# Redesigning a minibinder against 4-hydroxybenzoyl-CoA thioesterase

The target is 4-hydroxybenzoyl-CoA thioesterase from Pseudomonadota.

Target sequence: MREFRYSRLLQWSECDPAGIIFFPHYAGWMVEGVNMMFLAFGVDPTATTETGQRGLPSTGYSMNFHSPAILHDTLIHEIKVSKIGTKSVSFEHRFLRDEVCLADAAETRIWIEKTAAGMRSQPIPDEVRAELESEAPLRHPLDRIERPVS

Starting binder sequence: GDPPSFTVEVRVTPLDPDDDDDDNFDNIRIEQIATARFGPDRILRVVRRADAGVTNMSQAIDRVRLRAVDALAERARPLWTEWRAAARR

This is the structural model for those sequences.
């Protein structure tokens, strides 16, 4: 199943006064990382009015912290699709420094779309499922993120 | 030992009382329960709620999460500081 990796440099604004990451920033990075992954394979899970309303809300996540990240660490954010249901997808997140896992997380998200009966959970579209099931690495360079243009 | 952990449970329920379909996301109540654990006797919990409509549901869920996470982080700051000091060389 799909894997996605990119790097980030830990910035002063993400640290407490001692230069140690403040843990809530990991939550924001999980959102950003999954969004980048979807855009990297050409799918915007938040859809515009042209394709109707859609969403990929998280039902929750858990996170464990093993060692603190330190100002100016280069962190690899690794995202793996861990399970694909009919209407749901689960991700595992790891934040690494030099192959050492500093923090990890797991989450499940639900695919929703506007229907005639309103906004409902729906089966993941076949083309999206194929991208999530693929074992091929994503080909887009992490140093340049291009958004799809409709 | 047991590293600190952080969980968020997300509950999304229909807001319209006339809609008995628990899969209807047109109008929802979002509840997020954020829990931080720094040991068996050091458990912190925060709940935040909001109502949302269809248009930007993922964004609304993320905003409620940020509110819950920020509130939890404020309470957890001394425990996090203690943990990171012990873990740092």
């Amino acid at each position: 199943m799909r894997e996605f990796r990119y790097s980030r440099l830990l910035q002063w604004s993400e640290c407490d006064p001692a230069g140690i990451i403040f843990f809530p920033h990991y939550a924001g990075w999980m959102v950003e990382g999954v969004n980048m992954m979807f855009l990297a394979f050409g799918v915007d899970p938040t859809a515009t009015t042209e394709t109707g309303q859609r969403g990929l809300p998280s039902t929750g996540y858990s996170m464990n912290f093993h060692s603190p990240a330190i100002l100016h660490d280069t962190l690899i954010h690794e995202i793996k699709v861990s399970k694909i249901g009919t209407k749901s997808v689960s991700f595992e997140h790891r934040f690494l420094r030099d192959e050492v896992c500093l923090a990890d997380a797991a989450e499940t998200r639900i695919w929703i779309e506007k229907t005639a009966a309103g906004m409902r959970s729906q089966p993941i579209p076949d083309e999206v499922r194929a991208e999530l099931e693929s074992e091929a690495p994503l080909r887009h360079p992490l140093d340049r993120i291009e958004r799809p243009v409709s | 030992g047991d590293p600190p952990s952080f969980t968020v449970e997300v509950r999304v329920t229909p807001l319209d009382p006339d809609d008995d379909d628990d899969d209807n996301f047109d109008n929802i109540r979002i509840e997020q329960i954020a829990t931080a654990r720094f040991g068996p006797d050091r458990i912190l919990r925060v709940v935040r709620r909001a109502d949302a409509g269809v248009t930007n549901m993922s964004q609304a869920i993320d905003r409620v999460r940020l509110r819950a996470v920020d509130a939890l982080a404020e309470r957890a700051r001394p425990l996090w500081t203690e943990w990171r000091a012990a873990a740092r060389r």

All structures and binding outcomes here are computed predictions, not measurements.

## Round 1: V8I/W80N

Does V8I/W80N raise predicted binding?

Result: It doesn't; it lowers it, so the starting binder remains the working design.

The binder's helix residue W80 lies against target F23 and F65 and hydrogen-bonds to the target's I21 backbone. The smaller asparagine holds none of these contacts. On the binder's strand, I8 still touches target Y61 but loses the backbone hydrogen bond to it. Either loss could explain the decline.

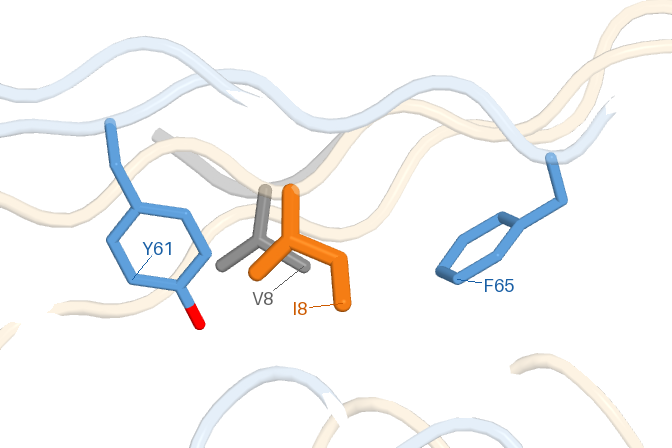
V8I beside target Y61 and F65, with the old binder laid onto the new pose, the old side chain gray, the new orange and target residues blue. The close-ups each come from a single predicted structure, whose polar contacts are dashed; some don't hold up in repeat predictions, and the text doesn't count them.

## Round 2: V8Y/D21E

What does V8Y/D21E do to binding?

Result: It impairs predicted binding.

Tyrosine preserves the packing and backbone bond with target Y61. In the binder's loop, E21 keeps the negative charge yet loses the salt bridge to target R120, and D23 loosens its hold on target S121. The longer acid may fit poorly, though tyrosine could also contribute.

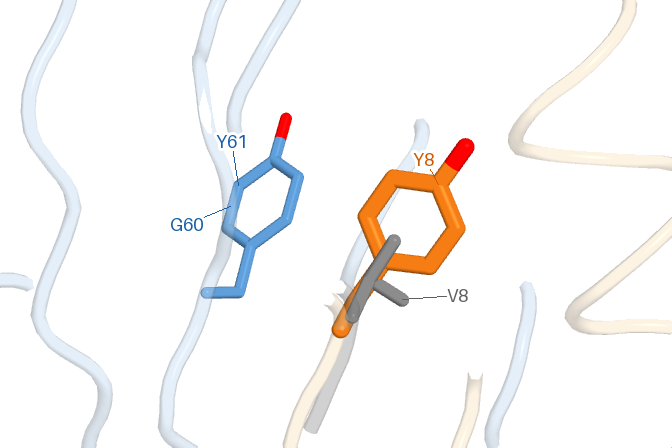
V8Y beside target G60 and Y61.

## Round 3: P3R/F6N/S58Y/D62L

How does P3R/F6N/S58Y/D62L fare against the working design?

Result: It fares far worse in the prediction.

The variant cannot be placed reliably on the target. Binder F6 normally nestles among target F23, Y61 and F65, an aromatic patch that probably suits polar asparagine poorly. The other replacements may share the blame.

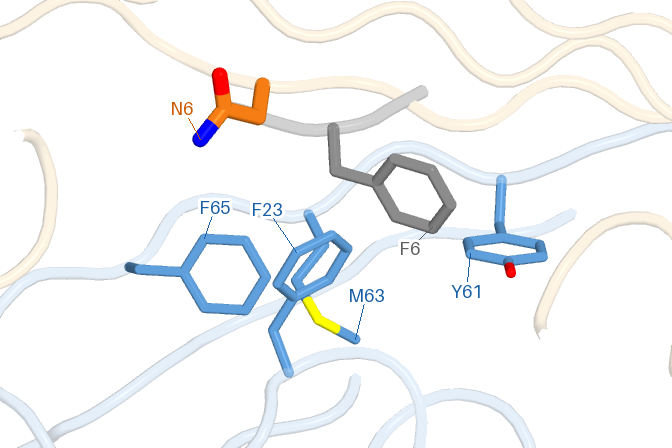
F6N laid onto the earlier pose, near target F23, Y61, M63 and F65.

## Round 4: T7F/F25W/M57W/R88Y

Is T7F/F25W/M57W/R88Y likely to hurt the interaction?

Result: No, the modelled interaction stays about the same, and the replacements are not kept.

Binder W25 adds contact with target R120, and W57 spreads onto target G55, P57 and M119. Binder F7 still meets target S62, while Y88 trades a hydrogen bond to the target's A18 backbone for contact with its I70. The extra aromatic surface brings no net benefit.

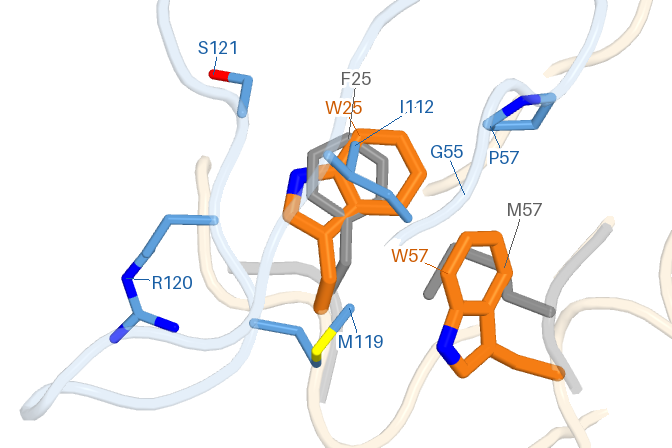
F25W and M57W among target G55, P57, I112, M119 and R120.

## Round 5: N24Y/F25L

Does N24Y/F25L raise binding?

Result: It doesn't; predicted binding is flat.

Binder position 24 moves from target R120 to A117. The smaller leucine keeps target M119 but lets go of I112, suggesting that this binder loop tolerates some repacking.

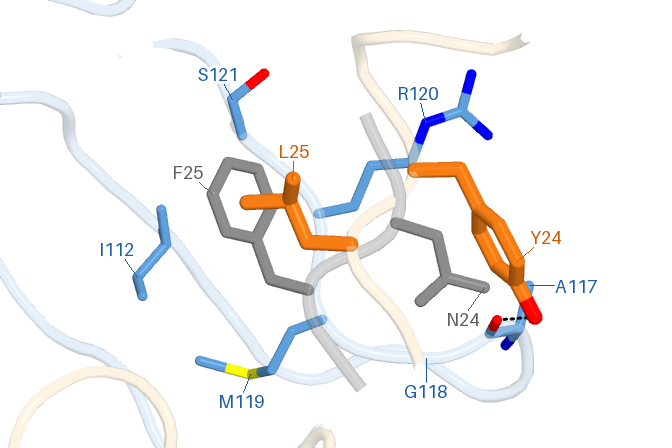
F25L and N24Y near target I112, A117, M119 and R120.

## Round 6: T7Y/T55Q

What does T7Y/T55Q do to binding?

Result: It leaves computed binding essentially unchanged.

Binder Y7 rests against target S62, as threonine and phenylalanine do, so side-chain size seems unimportant there. Binder T55 only grazes target Q53, and glutamine finds no lasting partner.

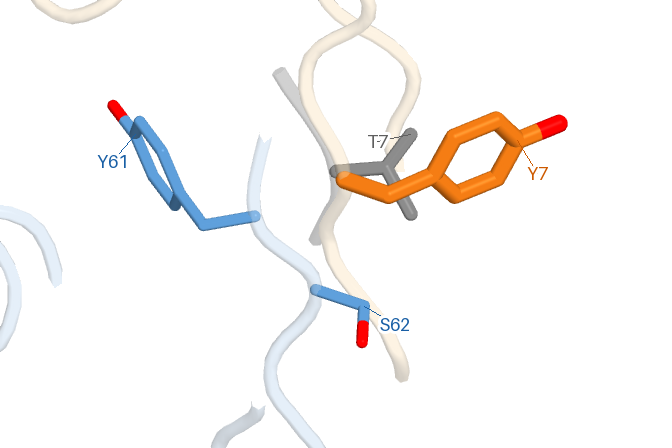
T7Y beside target Y61 and S62.

## Round 7: F6D/V10S/A73E/R88E

How does F6D/V10S/A73E/R88E fare?

Result: It is predicted to fare far worse.

No dependable bound structure emerges, so only the old contacts offer clues. F6D puts a charge against the target's aromatic patch, and A73E puts another against target F22, F23 and P24. Burying charges is usually costly. V10S and R88E also alter side chains that touch target T59 and I20, respectively.

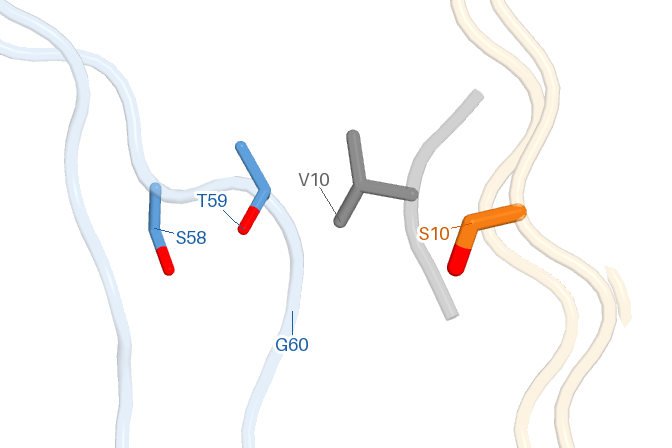
V10S laid onto the earlier pose, near target S58, T59 and G60.

## Round 8: E9F/V69K/A76R/W80F

Is E9F/V69K/A76R/W80F likely to hurt the interaction?

Result: Yes, it is expected to hurt it severely.

The variant's placement is uncertain. In the working design, V69 touches target P24 and A76 touches target F23, nonpolar surfaces that probably disfavor long, charged side chains. Phenylalanine also lacks the ring NH that binder W80 offers to the target's I21 backbone.

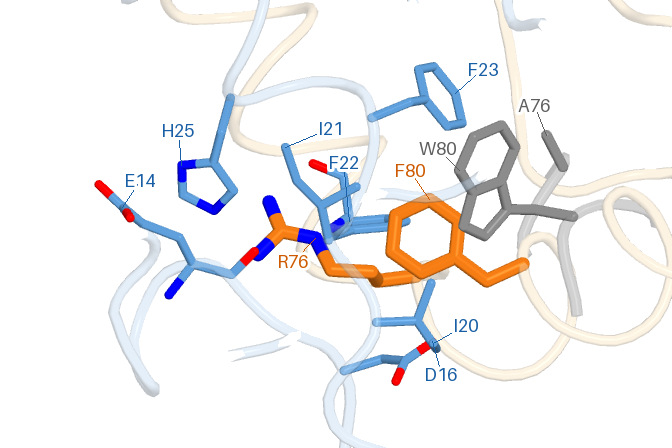
W80F and A76R laid onto the earlier pose, near target I20, I21, F22 and F23.

## Round 9: P4M/V8N/N24I/D26Y

Does P4M/V8N/N24I/D26Y raise binding?

Result: It doesn't; it lowers predicted binding sharply.

The modelled complex is too doubtful to reveal new contacts. V8N makes a side chain facing target Y61 polar, while D26Y puts a bulky ring where the binder meets target G118 and M119. Both are plausible causes, but neither is tested alone.

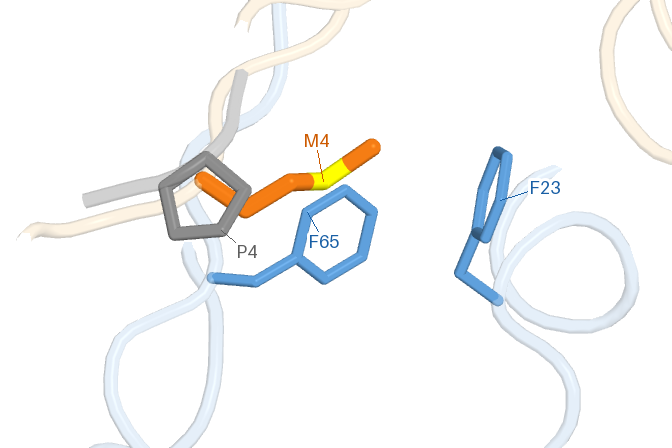
P4M near target F23 and F65.

## Round 10: V10I/N24D/V69I/R84F

What does V10I/N24D/V69I/R84F do to binding?

Result: It leaves predicted binding about level.

Binder I10 extends its packing to target S58 and G60, and I69 stays on target P24. Binder F84 gives up a salt bridge with target D16 and settles against target F65, S67 and P68. The binder's loop loses contacts with target R120 and S121, so gains and losses may cancel.

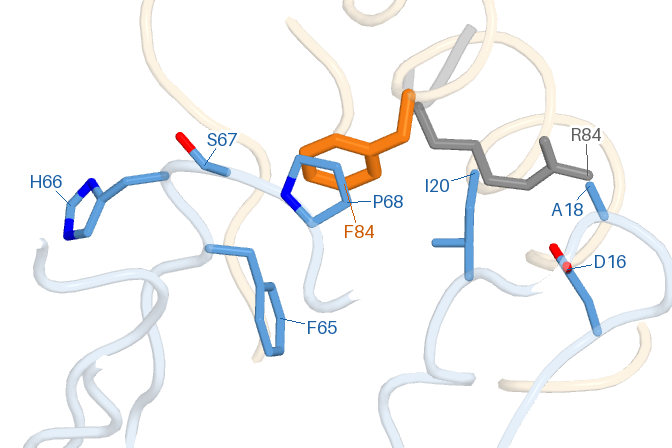
R84F among target D16, I20, F65, S67 and P68.

## Round 11: N24V/R65G

How does N24V/R65G fare?

Result: It fares about equally in the prediction.

Valine loses contact with target R120, and glycine hardly reaches target Y61. New packing elsewhere, including binder L66 against target A27, may compensate.

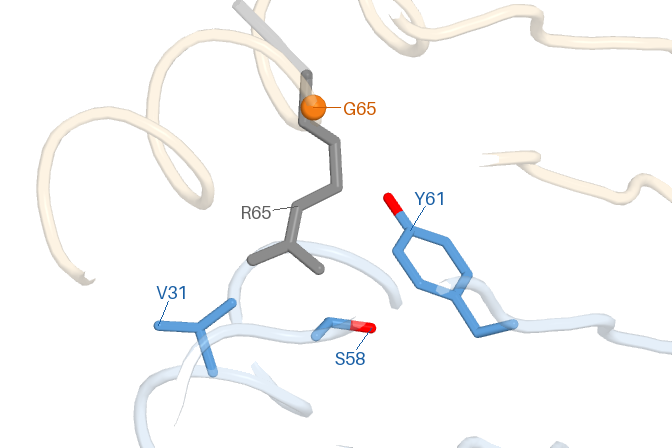
R65G near target V31, S58 and Y61.

## Round 12: D21S/I61V

Is D21S/I61V likely to hurt the interaction?

Result: No, it is expected to stay about the same.

Binder V61 still reaches target P57, while S21 forfeits the salt bridge to target R120. That bridge appears dispensable, so its loss alone probably does not explain round 2.

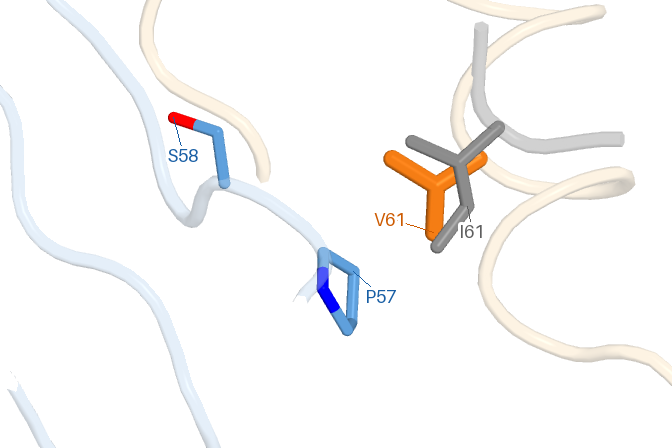
I61V beside target P57 and S58.

## Round 13: V54S/A73G

Does V54S/A73G raise predicted binding?

Result: It does, by a large margin, and this variant becomes the working design.

Both positions now touch the target less: serine only brushes target Q53 and M119, and glycine skims target F22, F23 and P24. However, binder S5, L66 and E74 gain contacts with target N64, A27 and F22, respectively. Removing alanine's methyl group may let the helix seat better, but its effect cannot be separated from that of V54S.

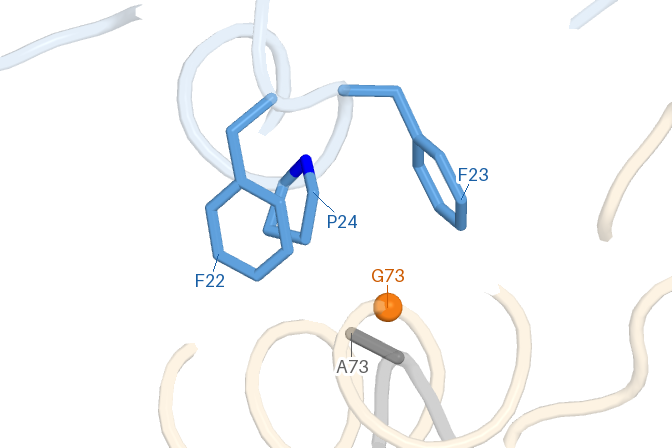
A73G facing target F22, F23 and P24.

## Round 14: D23N/R65K

What does D23N/R65K do to binding?

Result: It greatly impairs predicted binding and is not kept.

The contacts do not explain this. Binder N23 retains the hydrogen bonds to target S121, and K65, like arginine, lies on target Y61 near the target's positive R109. One possibility is that aspartate's negative charge matters beside target K87 and R120.

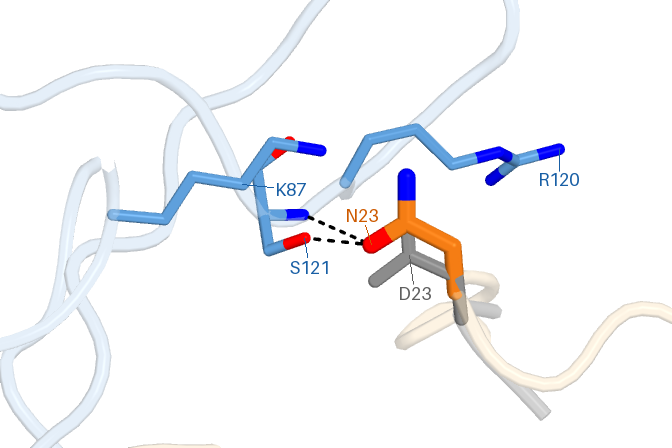
D23N near target K87, R120 and S121.

## Round 15: V8A/S58A/R65N/R84A

How does V8A/S58A/R65N/R84A fare against the working design?

Result: It is predicted to fare about equally and is set aside.

Binder A8 keeps its backbone bond and packing with target Y61. A58 exchanges a hydrogen bond to target L56 for packing against target G55 and P57. R65N removes a like charge near target R109, and binder D23 gains a salt bridge with target K87. These changes may offset the bridge to target D16 that R84A removes.

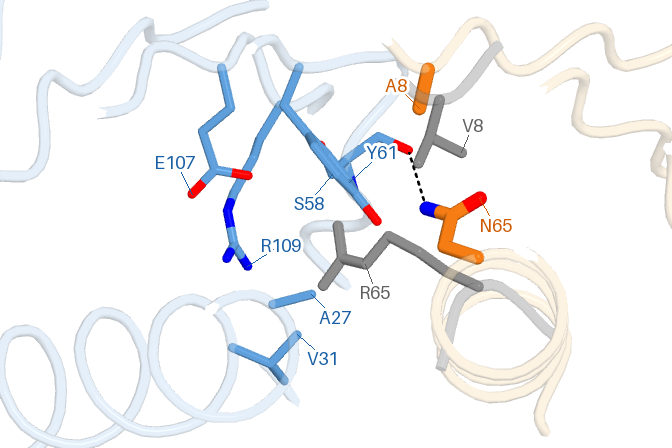
R65N and V8A near target S58, Y61 and R109.

## Round 16: D22P/M57P/S58A/R84A

Is D22P/M57P/S58A/R84A likely to hurt the interaction?

Result: No, it is predicted to help, and all four replacements join the working design.

The binder shifts, and its strand slides by two residues: binder F6 now pairs with the backbone of target F65 instead of M63, and V8 reaches target F23. Binder position 57 moves from target I112 to Q53, while P22 has no stable partner. Binder A58 lightly touches target I112 and M119, and A84 stays against target I20 and P68 without the salt bridge.

Both alanines also appear in the level outcome of round 15, so the prolines may contribute by restricting the binder's loops. No variant isolates them.

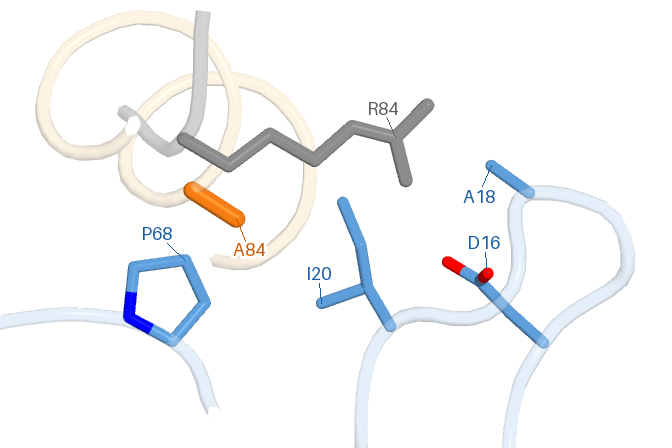
R84A near target D16, A18, I20 and P68.

## Round 17: A58S/A84V

Does A58S/A84V raise binding?

Result: It doesn't; computed binding is flat, and the working design stands.

Binder S58 makes no persistent contact, and valine covers target I20 and P68 as alanine does. Both positions seem tolerant of small changes.

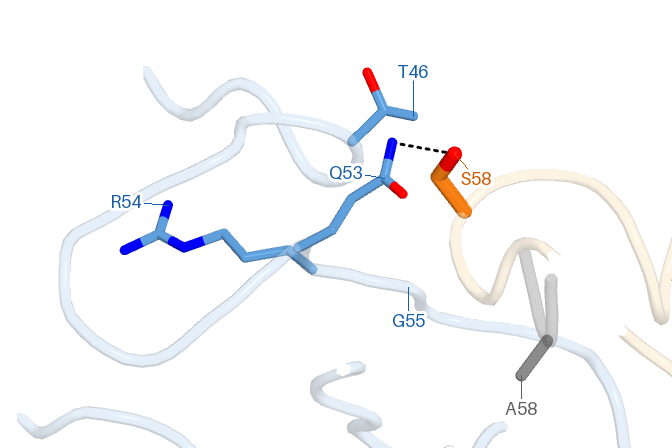
A58S near target T46, Q53, R54 and G55, with the old binder laid onto the new pose.

## Round 18: I61F/V69I

What does I61F/V69I do to binding?

Result: It strongly impairs predicted binding and is discarded.

Binder F61 still meets target P57, and I69 adds target A27, but the pose shifts and the strand slips back toward its earlier pairing. V69I is tolerated in round 10, as is the smaller I61V in round 12, so phenylalanine's bulk is the likelier cause. Those rounds involve other replacements and the earlier pose, which leaves this uncertain.

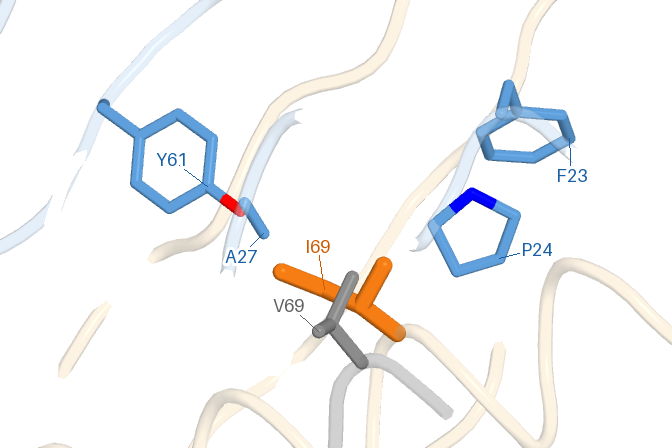
V69I near target F23, P24, A27 and Y61.

## The final design

The best design comes from round 16 and carries D22P/V54S/M57P/S58A/A73G/R84A. Its predicted binding is far better than the starting binder's, and its interface is modelled with confidence.

Final sequence: GDPPSFTVEVRVTPLDPDDDDPDNFDNIRIEQIATARFGPDRILRVVRRADAGSTNPAQAIDRVRLRAVDALGERARPLWTEWAAAARR

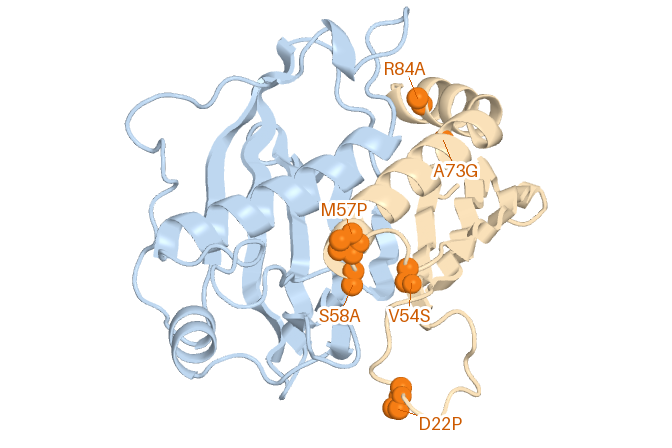
The final complex, with the target pale blue, the binder pale orange and side chains that differ from the start as orange spheres.

## What this target wants from a binder

The predictions favor a strand that pairs with the target's own. Binder F6, V8, V10 and V12 form backbone hydrogen bonds with target F65, M63, Y61 and T59, respectively, while their nonpolar side chains cover the adjoining surface.

They also favor a largely hydrophobic helix face. Binder I61, L66 and V69 lay medium-sized aliphatic groups on target P57, V31 and P24. Small G73 and A76 sit by target F23, and W80 and W83 cover the region around target F65, with W80 also bonding to the target's I21 backbone.

Acidic side chains suit the target's positive residues: binder D23, D26 and D62 form salt bridges with target K87, R120 and R109, respectively. Between the loop's acids, binder F25 supplies nonpolar contact with target T59 and I110. Binder positions 7 and 84 accept varied chemistry.

The predictions disfavor variants that put polar or charged groups at binder positions 6, 8, 69, 73, 76 or 80, neutralize position 23, or enlarge position 61. Each warning rests on replacements made in combination. Added bulk is no dependable route to improvement here, and the largest predicted gain comes with smaller side chains.